The target is a DUF5655 domain-containing protein from Hyphomicrobiales.

Target sequence: MLDFAVPTRAAAKRPKPFDWQRPTQYDDCQKAAFHRAASNRLKLLAAQLDWPKADFDLRSNKAGIAVSGEIALHHERVYISVSQSCMGAQSGILIRTCKGRRDYTGGRNHFAALTLLDDPPALAERVTAVMAGG

Starting minibinder: SDEALVEFLEMSFLDFQASIQSAANTIIDDLRDDGEDEAADEFEAAIERLARRLERRFMRFMRRLKRRFRRRSGGSGGSDS

Computed backbone of the complex, before any changes:
Amino acid sequence: MLDFAVPTRAAAKRPKPFDWQRPTQYDDCQKAAFHRAASNRLKLLAAQLDWPKADFDLRSNKAGIAVSGEIALHHERVYISVSQSCMGAQSGILIRTCKGRRDYTGGRNHFAALTLLDDPPALAERVTAVMAGG
Amino acid sequence: SDEALVEFLEMSFLDFQASIQSAANTIIDDLRDDGEDEAADEFEAAIERLARRLERRFMRFMRRLKRRFRRRSGGSGGSDS
């Protein structure tokens, strides 16, 4: 039938799904769990993208715009932020191009669902698409 | 359409929140790089308070708008005196 390079799922292990919508407001334990899970997923994303630790910064900020706070992965060309959006879980991942690892004001915002964090290959594909368009 | 307007407003608010967070993160990074961690914490708290006020007002506005659209879309339902 088709002869392609075997589609492989060896690039990253799929983590157990996390309950991304469980409220973090007024629940410090859940907020800490959200930050740990998001950090873990962003490390899996970096591994999926074949980024060594030296190529990105991973930051956790318990305060900020979202009640969950923000967990951000900073690469020289792309910024990825995870939070509980007030618009719901469908927009809790923010991806945009940037011009350096401290540039928060880069390109157009792209939003994705928090559940994509549980699928590192799919999230990596989305991040790659943003970098290619931006 | 009513649905398109709702989506536009929600996405616009997300963009606005992202812009505020971006500006705040720049300032926070500068403060922490200078060793001004207490000032960074105070600024973060102020941004958090601002965010909560903006979110509450936007969500209230959106609930009222969506309720108005339901009444217009379901005009036949509103005649059940």

Nothing here is tested at the bench: every structure and every effect on binding is a model's prediction.

## Round 1: Met11Pro

Our reference is always the best design so far, which for now means the starting one. We begin with Met11Pro in the binder's first helix, where the methionine rests against the target's Phe111.

The predicted affinity declines from the reference, so we set this mutation aside. Proline makes no lasting contact with the target. It probably costs us twice, removing a flexible, greasy partner for the aromatic ring and a backbone NH that the helix uses for hydrogen bonding.

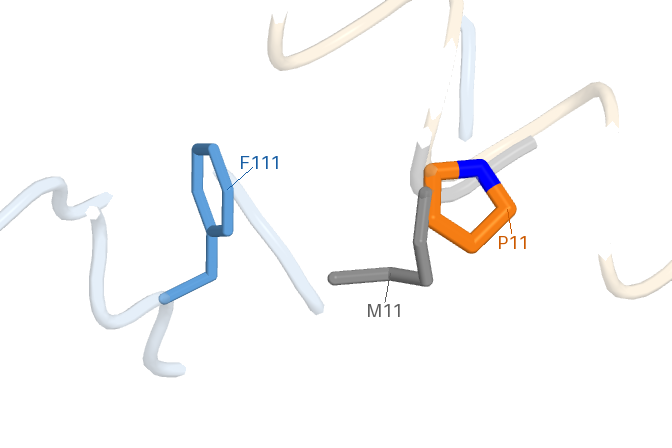
Met11Pro beside the target's Phe111, with the old side chain in gray, the new one in orange and the target in blue. The close-ups each come from a single predicted structure, whose polar contacts are dashed; a bond that most other predictions lack is treated as absent in the text.

## Round 2: Gln17Leu

Further along that helix, Gln17 lies against Ile65 in a target loop. The mutation is Gln17Leu.

On the prediction, I'd call this a loser for binding, by a wide margin. Yet leucine still touches Ile65, and the binder's Ile47 now reaches it too. The contacts don't explain the loss, but we can see that a hydrophobic neighbor is no guarantee that a hydrophobic replacement will help.

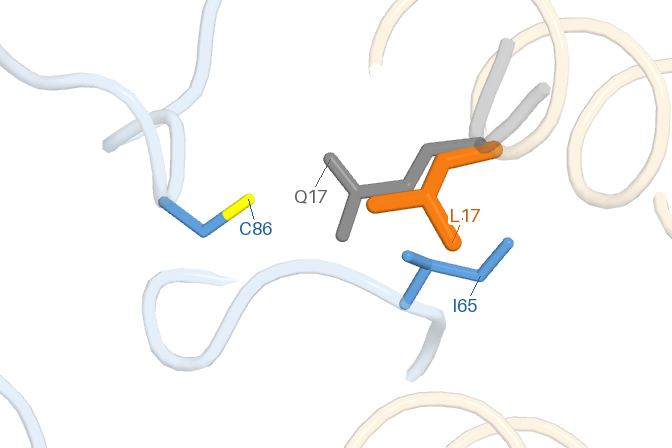
Gln17Leu with the target's Ile65 and Cys86.

## Round 3: Asp15Pro and Asn25Lys

Now we make two first-helix mutations, Asp15Pro and Asn25Lys. Asp15 hydrogen-bonds to the target's Asn109, while Asn25 hydrogen-bonds to the target's Glu70 and leans on its Tyr104.

The computed binding outlook is strongly negative, and the model cannot place the binder with confidence. Proline may disrupt the helix, and lysine may be too long for the asparagine's site, even with an acidic partner nearby. Because they arrive together, we can't divide the blame.

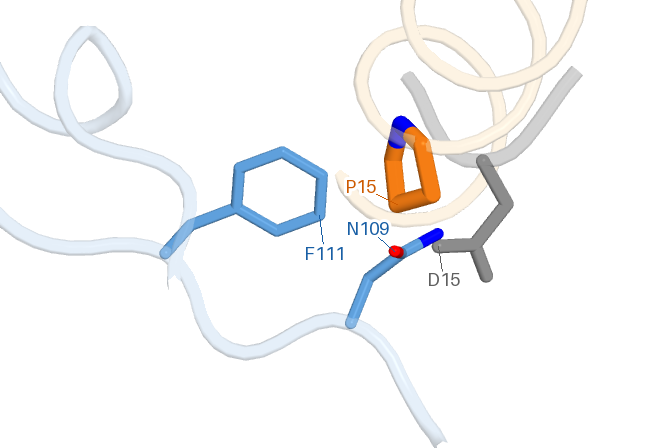
Asp15Pro near the target's Asn109 and Phe111, with the variant laid onto the reference's pose.

## Round 4: Thr26Ile and Glu44Asn

Here we have one mutation in each helix, Thr26Ile and Glu44Asn. Thr26 only grazes the target's Tyr104. Glu44, in the second helix, hydrogen-bonds to the target's Asn61 and sits against its Ala63.

After these mutations, the binder is predicted to bind tighter, and this becomes our reference. Ile26 settles against Tyr104, plausibly because it offers the ring more nonpolar surface. Asn44 keeps the bond to Asn61 but gives up Ala63, and the binder's Ile47 picks up Ile65. Either mutation, or both, could account for the gain.

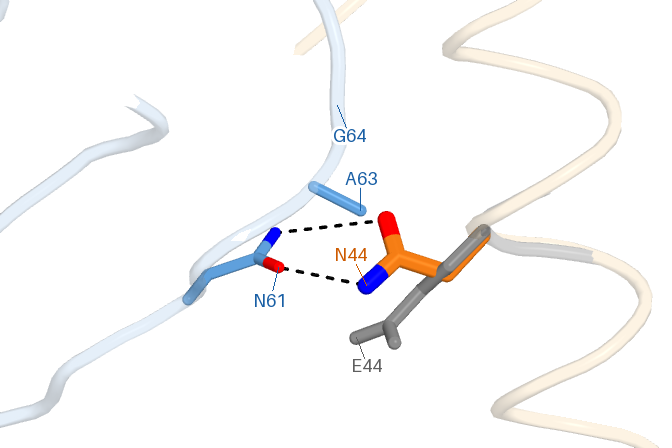
Glu44Asn with the target's Asn61, Ala63 and Gly64.

## Round 5: Gln21Tyr

Next is Gln21Tyr, in the middle of the first helix. The glutamine hydrogen-bonds to the backbone of the target's Ile65 and fits against both that residue and Glu70.

Due to Gln21Tyr, the modelled interaction is badly undermined, and no reliable bound arrangement emerges. My reading is that a slender amide suits this spot, and a large, rigid ring cannot reproduce its bond to the loop.

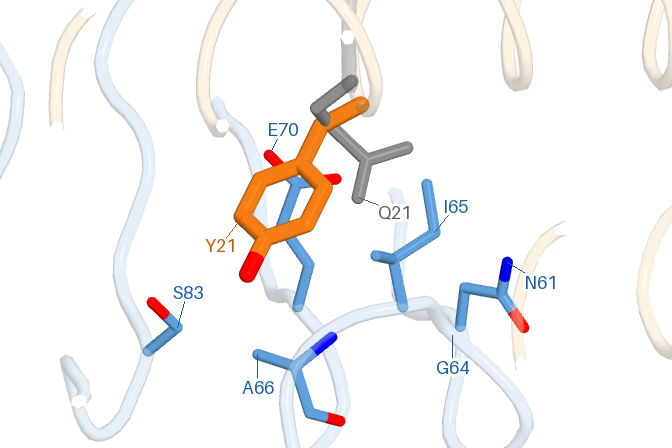
Gln21Tyr among the target's Asn61, Gly64, Ile65, Ala66, Glu70 and Ser83.

## Round 6: Glu48Thr

In the reference, the second helix's Glu48 lies along the target's Ala63 and Gly64. We try Glu48Thr.

This mutation is expected to weaken binding greatly. Threonine does form a hydrogen bond to the Ala63 backbone, but the binder's Gln17 loses Ile65 and its Ile47 loses Gly64. The short, branched side chain seems to change how the loop sits against both helices, at a price that the new bond doesn't cover.

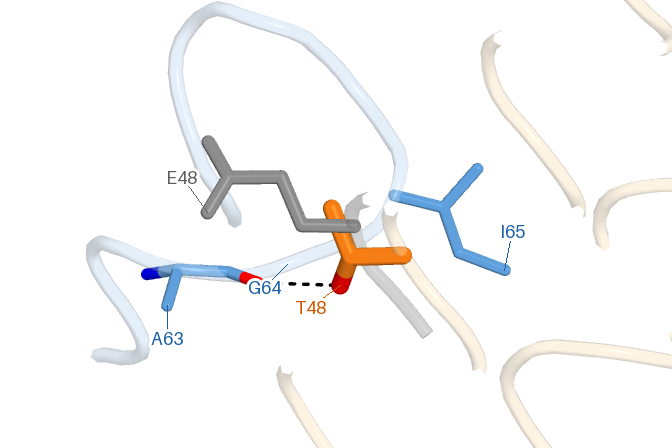
Glu48Thr next to the target's Ala63, Gly64 and Ile65.

## Round 7: Gln21His and Asn44Leu

This round combines Gln21His with Asn44Leu. Remember that Gln21 bonds to the target's Ile65 backbone and touches Glu70, while Asn44 bonds to the target's Asn61.

Predicted affinity falls far below the reference, and the binder's placement becomes uncertain. Leucine has no side-chain group that could bond to Asn61, and histidine, though polar, differs from glutamine in reach and shape. Both are plausible causes, and this pairing can't separate them.

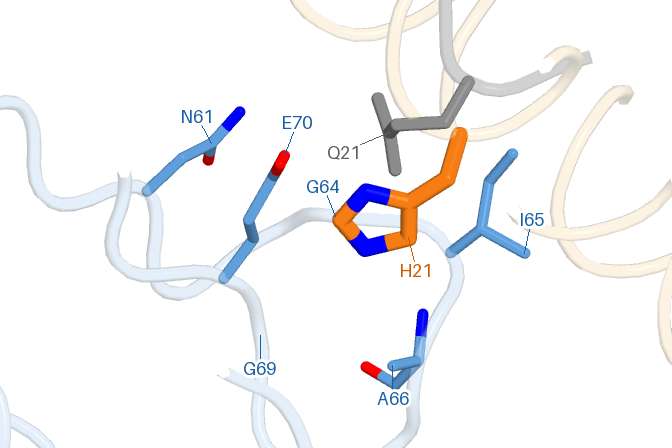
Gln21His surrounded by the target's Asn61, Gly64, Ile65, Ala66, Gly69 and Glu70.

## Round 8: Glu55Phe

Later in the second helix, Glu55 rests on Cys86 in another target loop. The mutation is Glu55Phe.

I'd call this one a heavy loser for predicted binding. Phenylalanine keeps the Cys86 contact, but look at what happens elsewhere: the binder's Ile47 leaves Gly64, Glu48 leaves Ala63, and Arg52 loses its hydrogen bond to the Ile65 backbone. The bulky ring may be nudging the helix away from that loop.

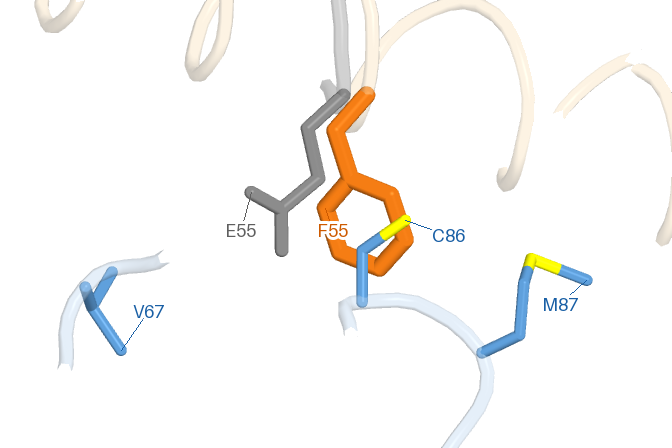
Glu55Phe with the target's Val67, Cys86 and Met87.

## Round 9: Asn44Gln

Asn44Gln lengthens the side chain by one methylene and preserves the amide, which in the reference bonds to the target's Asn61.

The modelled outlook for binding is negative. Glutamine holds on to Asn61 and even regains the Ala63 contact that the original glutamate had, so the contacts alone don't account for the decline. Perhaps the shorter asparagine makes the same bond with less flexibility to give up.

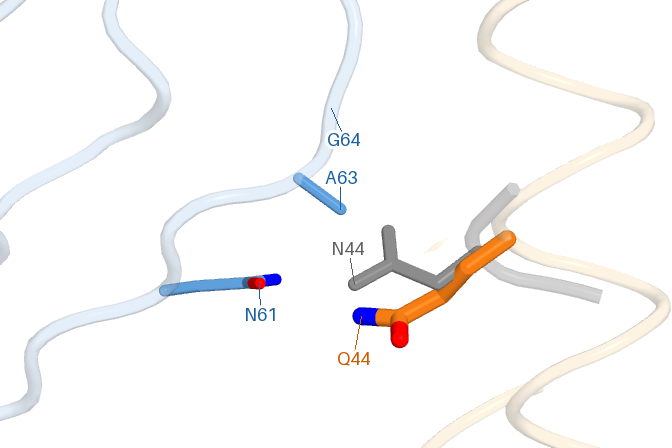
Asn44Gln beside the target's Asn61, Ala63 and Gly64.

## Round 10: Asn25Thr

Back on the first helix, we make Asn25Thr. In the current reference, this asparagine's contact is with the target's Tyr104.

After Asn25Thr, the binder is expected to bind much more loosely. Threonine still meets Tyr104, but a turn away, the binder's Asp29 no longer lies as snugly against the target's Arg102. I suspect that this patch is sensitive to shape, and that branching close to the backbone disturbs the fit.

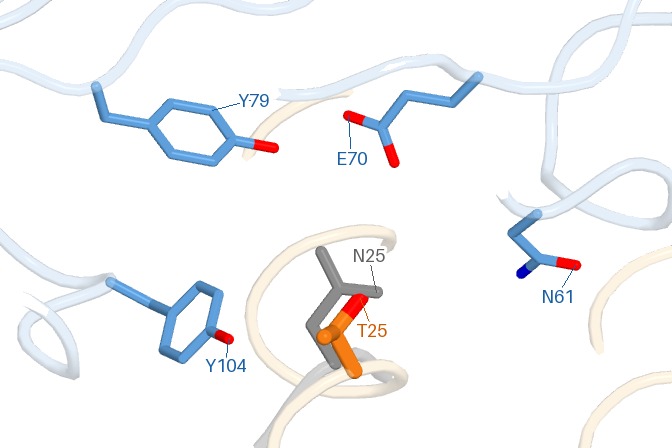
Asn25Thr with the target's Asn61, Glu70, Tyr79 and Tyr104.

## Round 11: Gln21Leu

Gln21Leu puts a nonpolar side chain of similar size in place of the glutamine that touches the target's Glu70 and bonds to its Ile65 backbone.

With this mutation, the computed interaction is severely undermined, and again the model finds no convincing way to dock the binder. Since leucine fares poorly too, ring bulk is unlikely to be the whole story. What tyrosine, histidine and leucine all lack is the flexible amide, and that is probably what this site needs.

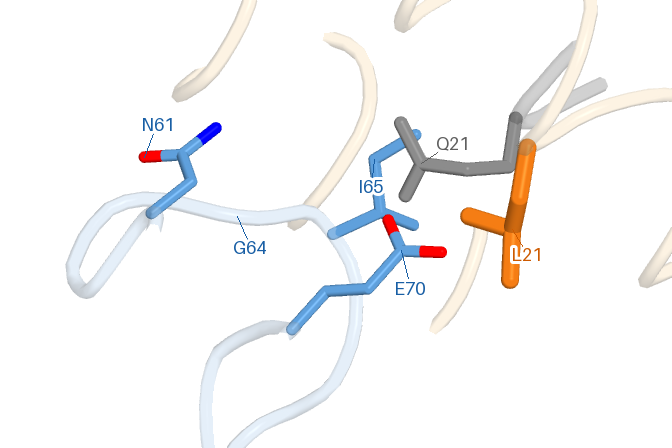
Gln21Leu near the target's Asn61, Gly64, Ile65 and Glu70.

## Round 12: Leu14Thr

Leu14, on the first helix, touches both Met87 and Phe111 of the target. We change it with Leu14Thr.

The mutation is expected to weaken binding. Threonine retains Phe111 but loses Met87, which suggests that it takes a longer hydrophobic side chain to span the two.

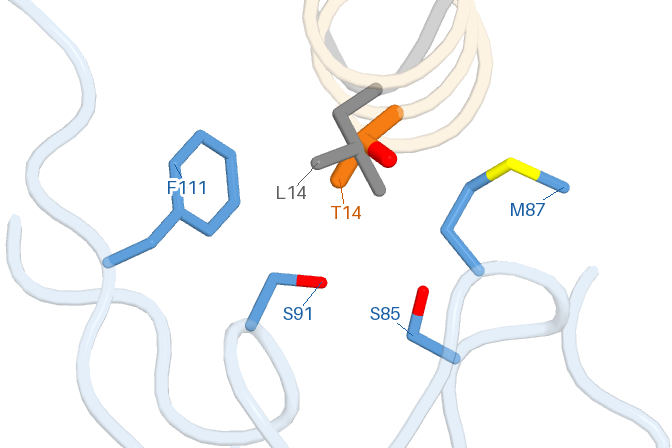
Leu14Thr with the target's Ser85, Met87, Ser91 and Phe111.

## Round 13: Ile47Ser

On the second helix, Ile47 covers the target's Gly64 and Ile65. The mutation is Ile47Ser.

In the model, affinity drops steeply from the reference. Serine loses Gly64 and hardly reaches Ile65. A small, polar side chain presumably leaves this stretch of loop without its close-fitting nonpolar cover.

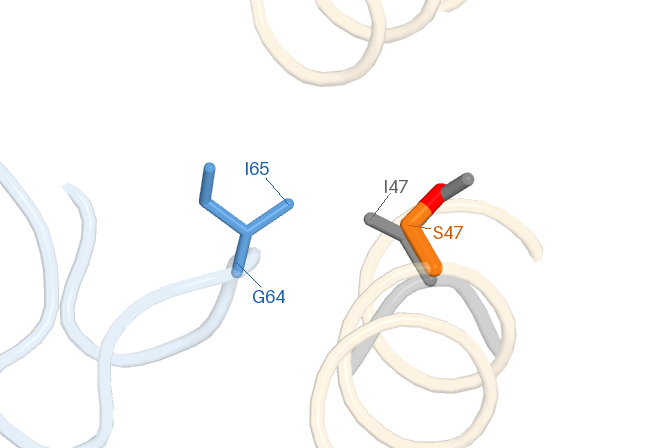
Ile47Ser beside the target's Gly64 and Ile65.

## Round 14: Ala51Gly

One helical turn on, Ala51 presses its methyl group against the target's Ile65. Ala51Gly removes that group.

I'd call this a predicted winner for binding, and we carry it forward as the reference. Glycine itself only brushes Ile65, but the binder's Leu50 now reaches that residue, and its Glu48 forms a salt bridge with the target's Lys31. Glycine usually destabilizes a helix, so the likely explanation is that the extra room lets its neighbors make better contacts.

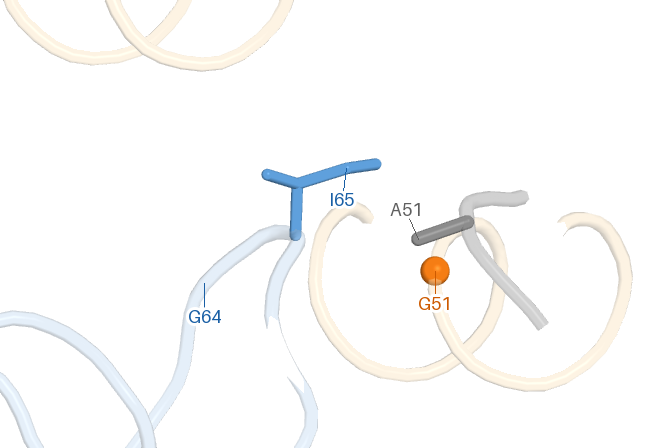
Ala51Gly with the target's Gly64 and Ile65.

## Round 15: Leu14Ala and Ile47Phe

Leu14Ala shrinks the residue spanning the target's Met87 and Phe111, while Ile47Phe enlarges the one covering its Gly64 and Ile65.

The predicted binding outlook is sharply negative. Ala14 keeps only Phe111, just as threonine did. Phe47 maintains both loop contacts, but the binder's Leu50 loses Ile65. Too little reach at one site and too much bulk at the other could each contribute.

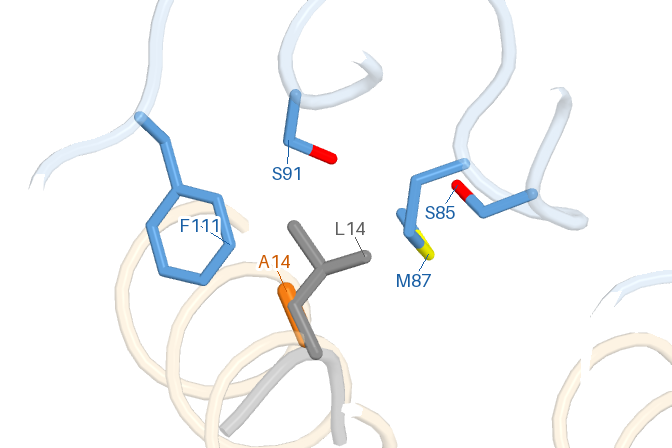
Leu14Ala with the target's Ser85, Met87, Ser91 and Phe111.

## Round 16: Gln17Trp and Asp29Met

Both Gln17Trp and Asp29Met fall in the first helix. Gln17 touches the target's Ile65. Asp29 lies against the target's Arg102 and Tyr104, making a salt bridge with the former and a hydrogen bond with the latter.

After this pair, the binder is predicted to bind far more loosely, with no trustworthy bound structure. Methionine cannot replace the carboxylate's charge pairing, and tryptophan puts a large ring where leucine was already unfavorable. Either could be enough.

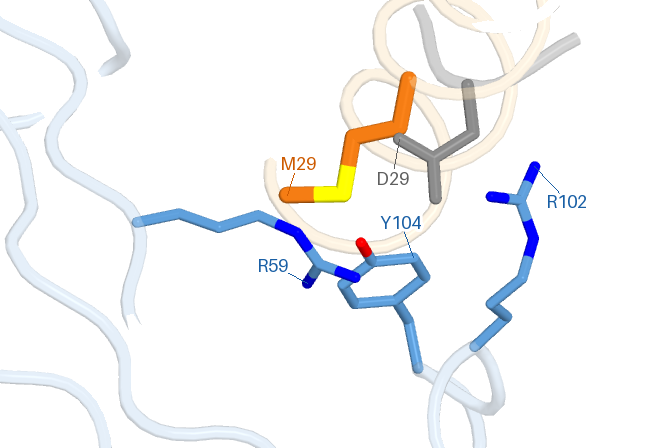
Asp29Met near the target's Arg59, Arg102 and Tyr104, with the variant laid onto the reference's pose.

## What this target wants

The best design is the one from round 14, carrying Thr26Ile, Glu44Asn and Ala51Gly. It is predicted to bind far better than the starting design, and its interface is modelled with confidence.

Final sequence: SDEALVEFLEMSFLDFQASIQSAANIIIDDLRDDGEDEAADEFNAAIERLGRRLERRFMRFMRRLKRRFRRRSGGSGGSDS

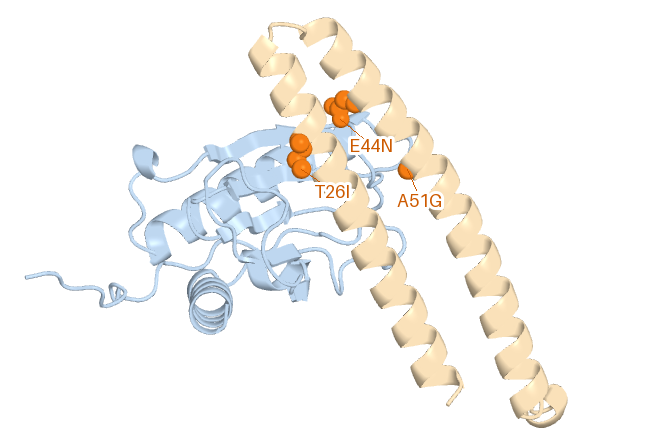
The final complex, with the target in pale blue, the binder in pale orange and the side chains that differ from the start as orange spheres.

The predictions favor a close fit around the target's Ile65 loop. On the binder, that means glutamine at 21 to bond to the loop's backbone, glutamine at 17, isoleucine at 47, and glycine at 51, apparently to make room for Leu50. Alongside, they favor a short amide at 44 for the target's Asn61 and glutamate at 48 for its Lys31.

Around the target's Tyr104, the favored design presents Asn25, Ile26 and Asp29, although the last two are never changed alone. Asp29 and Asp33 pair with the target's Arg102, and the binder's Ser22, never varied, bonds to Arg96 and the Tyr104 backbone. At the target's Met87 and Phe111, the predictions favor hydrophobic side chains with reach, namely the binder's Leu14 and Met11.

They disfavor proline in the first helix, shortened side chains at 14, 47 and 48, and leucine or aromatic rings in place of the polar residues at 17, 21 and 55. Above all, they favor mutations that leave their neighbors well seated, since keeping or even adding a local contact often isn't enough.